# Shaping an antibody Fv against ZapC

The target is cell division protein ZapC from *Idiomarina loihiensis*.

Target sequence: MESESHWLWLFNTESGKLSVKLSDTDVFDTPYKPSQLVNIHFNEQMMDIEDATTFQIVSETLEAYPADKMPCAPQNAALNATAWCRFGRPQMPQSWHFQKSDISEWPLERRLCELNSGFDQGLFLILDTDDEFATCLLLSEGMQLSAIKSLRQYHVIKVTLNRLLPATVDLALSAQSNWGQQLA

Starting Fv, numbered sequentially along each chain: VH: QVQLVQSGAEVKKPGASVKLSCKASGYTFTEYYINWVRQAPGKGLEWIARIYPGSGSTYYNEKFKGRATLTADKSTSTAYMQLSSLRSEDTAVYFCARDSPAYWLKGYFDYWGQGTTVTVSS VL: DIVMTQSPSSLSASVGDRVTITCKASQGISSYVAWYQQKPGKAPKALIYSASTLQSGVPDRFTGSGSGTDFTLTISSLQPEDFADYFCQQHNSYPLTFGGGTKVEIK

Every structure and binding outcome here comes from prediction rather than measurement.

## The light-chain surface and CDR-H3

Design 1 changes heavy-chain Ser100 to Thr, light-chain Ser31 to Asn and light-chain Thr53 to Ile. Predicted binding suffers greatly relative to the parent, the best design so far. Asn31 preserves a hydrogen bond to target Glu60, and position 100 makes no lasting contact. Ile53, however, trades packing against target Ile49 and a hydrogen bond to target Thr53 for contact with target Gln56. The missing hydroxyl may contribute to the loss.

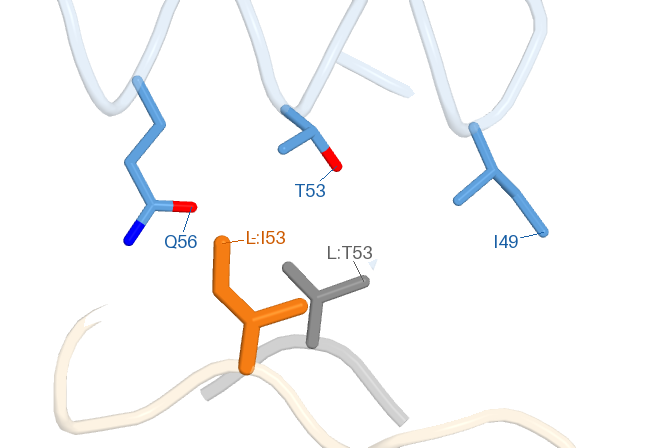
Light-chain Thr53 to Ile, with the old side chain gray, the new one orange, and target Ile49, Thr53 and Gln56 blue. In every panel, a dashed line is a polar contact in that particular model; the text follows the consensus of the predictions, so the two can differ.

Design 2 changes heavy-chain Ser100 to Thr, light-chain Ser30 to Arg and light-chain Thr53 to Tyr. In terms of predicted binding, this is a large step backward. The complex cannot be modelled reliably, so the new contacts are unknown, although the small polar side chain at light-chain 53 is again missing.

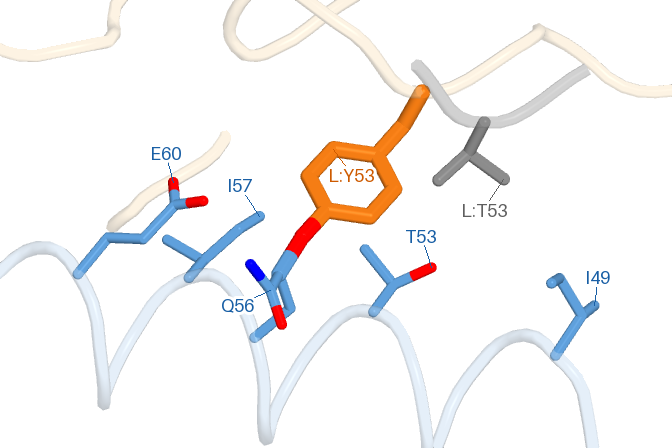
Light-chain Thr53 to Tyr, with target Ile49, Thr53, Gln56, Ile57 and Glu60.

Design 3 changes heavy-chain Ser100 to Thr and Pro101 to Arg. The prediction is that, if tested, it would probably come out behind the parent. Neither position steadily touches ZapC before or after, so the contacts offer no explanation.

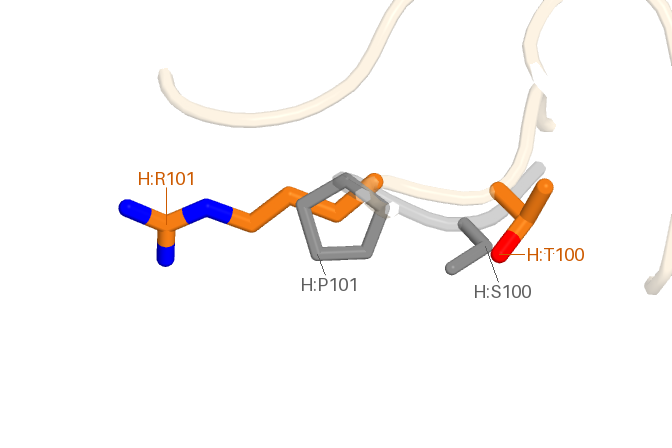
Heavy-chain Ser100 to Thr and Pro101 to Arg, with no target residue near enough to draw.

Design 4 changes light-chain Tyr32 to Ile, Ser50 to His and Ser93 to Tyr. Judged against the parent, it has greatly diminished predicted binding. Tyr32 rests against target Ile57 and Arg111 and hydrogen-bonds to Thr61 and Arg111, whereas Ile32 only grazes Arg111. His50 and Tyr93 add contacts, but apparently cannot make up for the lost ring and hydroxyl and for reduced packing by heavy-chain Tyr103 and Trp104.

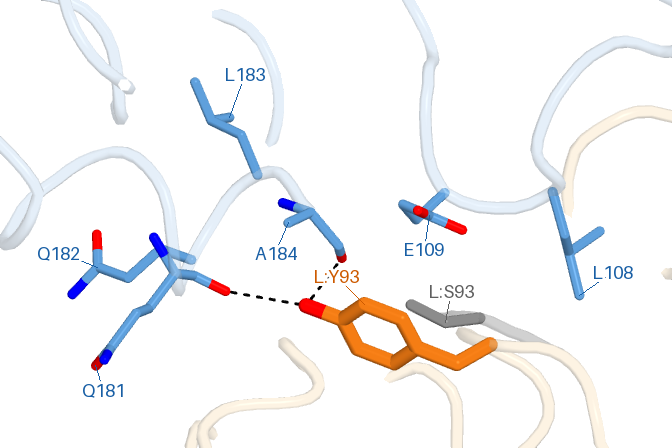
Light-chain Ser93 to Tyr, with target Leu108, Glu109 and Gln181 through Ala184.

## The heavy-chain loops and the target's acidic residues

Design 5 changes heavy-chain Ala102 to Arg and light-chain Ser30 to Lys. Carrying both, the Fv is predicted to attach more firmly, and it becomes the parent. Where Ala102 makes no lasting contact, Arg102 reaches target Cys85, hydrogen-bonds to the Leu127 backbone and forms a salt bridge with Asp128. Heavy-chain Tyr33 also gains hydrogen bonds to target Thr129 and Asp131. Because Lys30 only brushes the target, the arginine's charge pairing is the likelier cause.

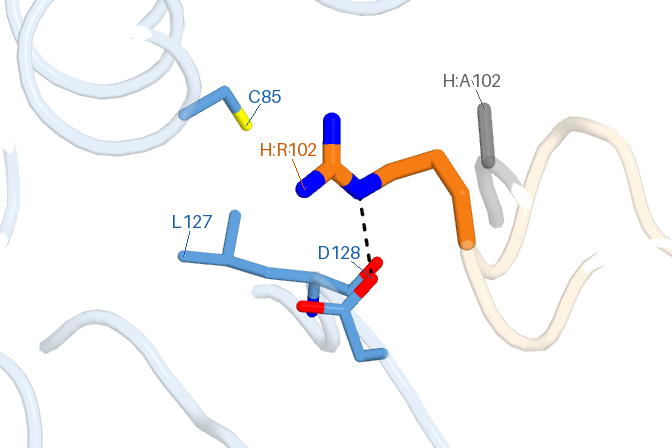
Heavy-chain Ala102 to Arg, with target Cys85, Leu127 and Asp128.

Design 6 changes heavy-chain Ser55 to Arg, Lys65 to Gln and Lys106 to Arg, and returns light-chain Lys30 to Ser. Predicted binding is essentially unaffected, and the parent stays. Arg55 lies against target Asp131 and Glu132 without forming a salt bridge, while Arg106 meets target Leu108 and Thr129, as the lysine does. Positions 65 and 30 make little or no contact.

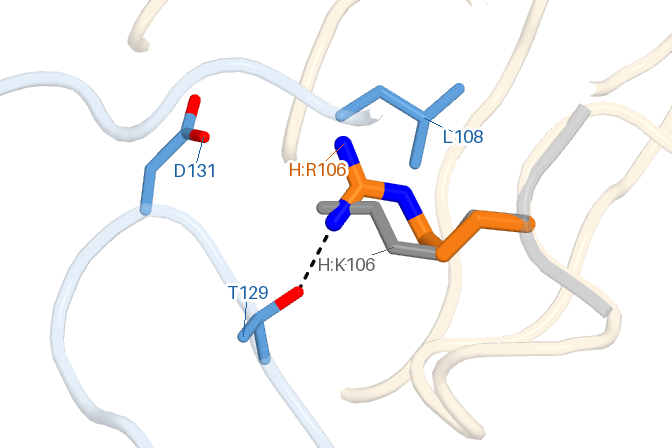
Heavy-chain Lys106 to Arg, with target Leu108, Thr129 and Asp131.

Design 7 takes only heavy-chain Ser55 to Arg and Lys106 to Arg. For computed binding, the pair is a long step back from the parent. The Fv sits differently, with Arg106 pairing with target Glu60, and Arg55 with target Asp48, Glu50 and Asp51, close to the like-charged Arg86. A competing acidic patch may be drawing the arginines away.

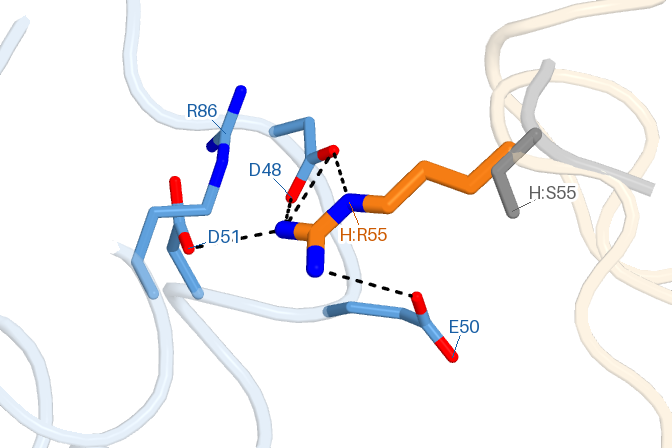
Heavy-chain Ser55 to Arg, with the parent laid onto the new pose beside target Asp48, Glu50, Asp51 and Arg86.

Design 8 combines heavy-chain Tyr52 to Gln, Ser55 to Arg and Lys106 to Arg with light-chain Lys30 to Ser. If tested, it is expected to come out ahead, and it becomes the parent. Gln52 gives up the tyrosine's contact with target Asp130, which now forms a salt bridge with Arg55. Arg106 pairs with target Asp128, and heavy-chain Arg102 moves to target Asp51. Removing the tyrosine may make room for this arrangement, though that substitution is never tried alone.

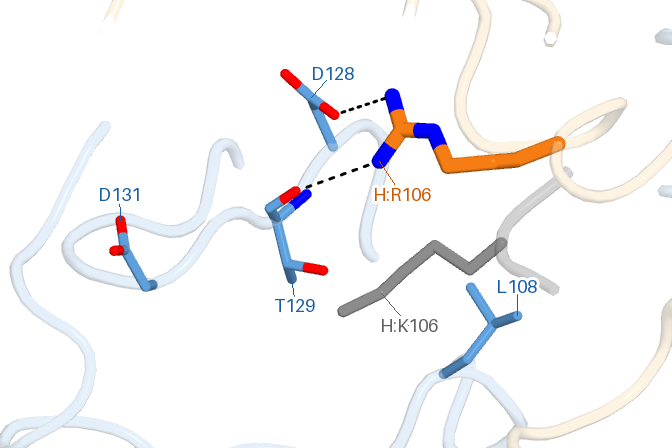
Heavy-chain Lys106 to Arg, with target Leu108, Asp128, Thr129 and Asp131.

## The tip of CDR-H3

Design 9 changes heavy-chain Arg102 to Leu, Tyr103 to Lys and Trp104 to Val. Set against the parent, these confer much weaker predicted binding. The Fv shifts, and Leu102 cannot keep the salt bridge to target Asp51. Lys103 retains much of the tyrosine's neighborhood, but Val104 no longer reaches target Val58, Leu125 or the Ile126 backbone. Lost charge pairing and lost hydrophobic bulk are both plausible causes.

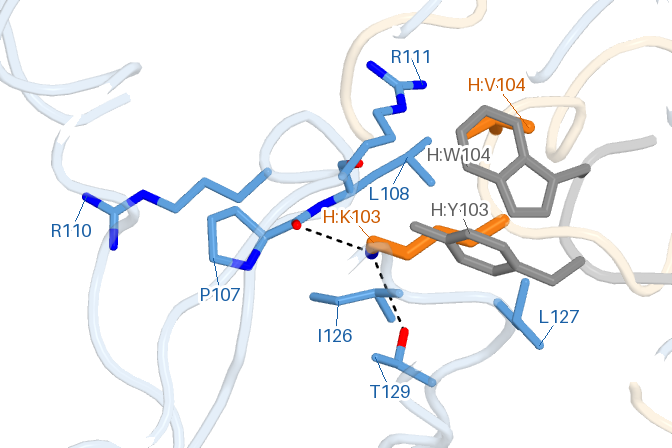
Heavy-chain Tyr103 to Lys and Trp104 to Val, with target residues including Leu108, Arg111, Ile126 and Leu127.

Design 10 changes heavy-chain Tyr103 to His and Trp104 to Arg, and light-chain Ser31 to Leu and Asn92 to Arg. With these, the Fv is expected to attach far less firmly. No trustworthy placement emerges. The substitutions remove the large aromatics that cover target Ile57, Val58 and Leu125 through Leu127, along with the hydroxyl bonded to target Glu60, which may leave the Fv without an anchor.

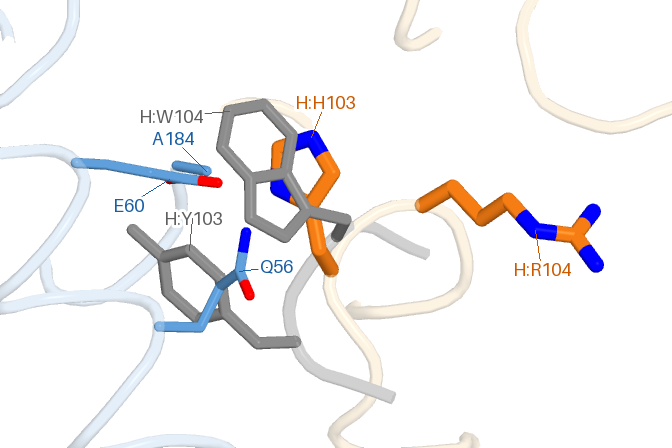
Heavy-chain Tyr103 to His and Trp104 to Arg, with the parent laid onto the new pose beside target Gln56, Glu60 and Ala184.

## The rim and center of the interface

Design 11 changes heavy-chain Lys65 to Gln, Ser100 to Thr and Tyr108 to Trp, and light-chain Leu96 to Tyr. Predicted binding improves slightly, and all four are carried forward. Only Tyr96 touches ZapC, reaching target Leu108 where the leucine does not, so added packing may explain the gain. Thr100 is tolerated here, which suggests that it does not by itself explain the losses in designs 1 to 3.

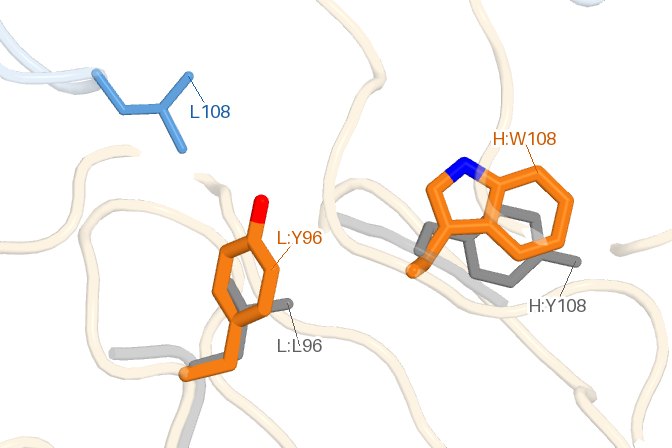
Light-chain Leu96 to Tyr and heavy-chain Tyr108 to Trp, with target Leu108.

Design 12 changes heavy-chain Tyr111 to Pro, and light-chain Gly28 to Asp and Ser30 to Lys. In terms of modelled binding, it is neither a gain nor a loss, and the parent stays. Asp28 gains a hydrogen bond to target Gln182, Lys30 settles against target Thr61 and Ala184, and Pro111 stays out of contact. Light-chain Tyr32 loses its packing against target Arg111, perhaps offsetting the additions.

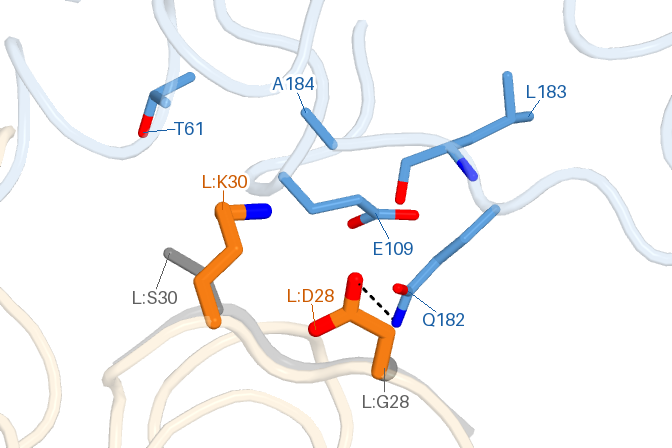
Light-chain Gly28 to Asp and Ser30 to Lys, with target Thr61, Glu109 and Gln182 through Ala184.

Design 13 joins heavy-chain Arg55 to Tyr with light-chain Gly28 to Asp and Ser30 to Lys. If tested, it is expected to fall behind the parent. Tyr55 still touches target Asp130 but forfeits the arginine's salt bridges to Asp130 and Glu132. Since design 12 carries the same light-chain pair without net harm, the lost charge is the likely cause.

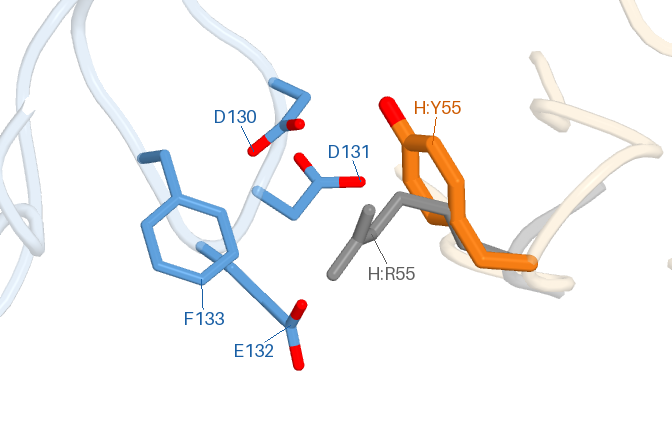
Heavy-chain Arg55 to Tyr, with target Asp130 through Phe133.

Design 14 changes heavy-chain Tyr103 to Asp and light-chain Asn92 to Tyr. Judged against the parent, it probably has diminished predicted binding. Asp103 gains a salt bridge to target Arg111, and Tyr92 meets target Glu109. However, the aspartate abandons packing against target Leu108, Ile126 and Leu127 and sits near the negative Asp128, which loses its salt bridge to heavy-chain Arg106. These costs seem to outweigh the new contacts.

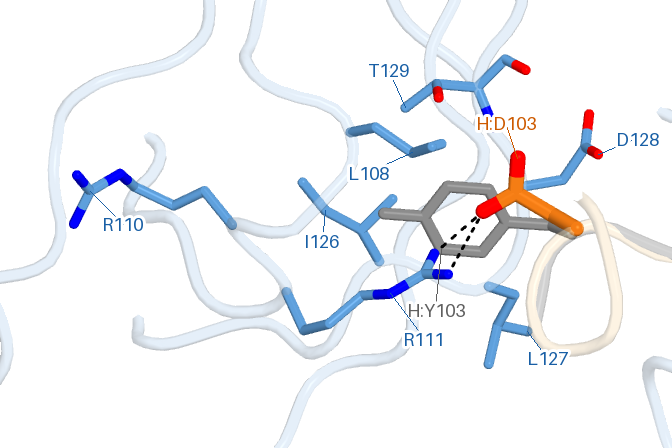
Heavy-chain Tyr103 to Asp, with target Leu108, Arg110, Arg111 and Ile126 through Thr129.

## The whole interface

Design 11 is the best overall, with far better predicted binding than the starting Fv. It carries heavy-chain Gln52, Arg55, Gln65, Thr100, Arg102, Arg106 and Trp108, and light-chain Tyr96.

Final sequence: VH: QVQLVQSGAEVKKPGASVKLSCKASGYTFTEYYINWVRQAPGKGLEWIARIQPGRGSTYYNEKFQGRATLTADKSTSTAYMQLSSLRSEDTAVYFCARDTPRYWLRGWFDYWGQGTTVTVSS VL: DIVMTQSPSSLSASVGDRVTITCKASQGISSYVAWYQQKPGKAPKALIYSASTLQSGVPDRFTGSGSGTDFTLTISSLQPEDFADYFCQQHNSYPYTFGGGTKVEIK

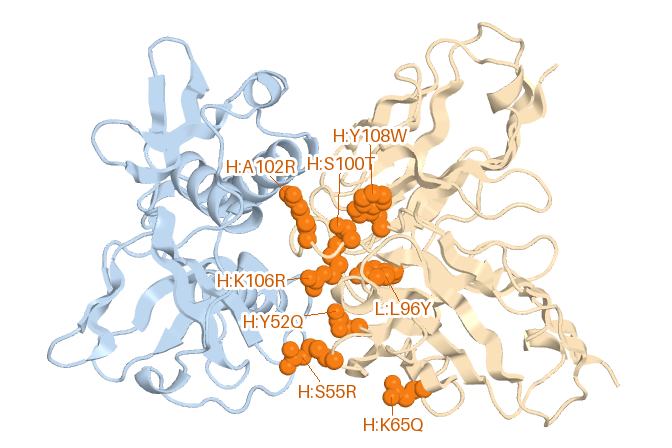
The final complex, with ZapC pale blue, the Fv pale orange and side chains that differ from the start as orange spheres.

The predictions favor an aromatic center flanked by positive charge. Heavy-chain Tyr103 and Trp104 cover the target surface formed by Ile57, Val58, Leu108, Arg111 and Leu125 through Leu127. Around them, heavy-chain Arg55 pairs with target Asp130 and Glu132, Arg102 with target Glu50 and Asp51, and Arg106 with target Asp128. On the light chain, they favor keeping Tyr32 and the small hydrogen-bonding Ser31 and Thr53, with perhaps a modest benefit from Tyr96.

They disfavor designs that replace the central aromatics with smaller or charged residues, or put bulkier ones at light-chain 53. Added arginines seem to help only when their neighbors allow salt bridges without reorienting the Fv. Because the substitutions come in groups, each of these preferences remains an inference.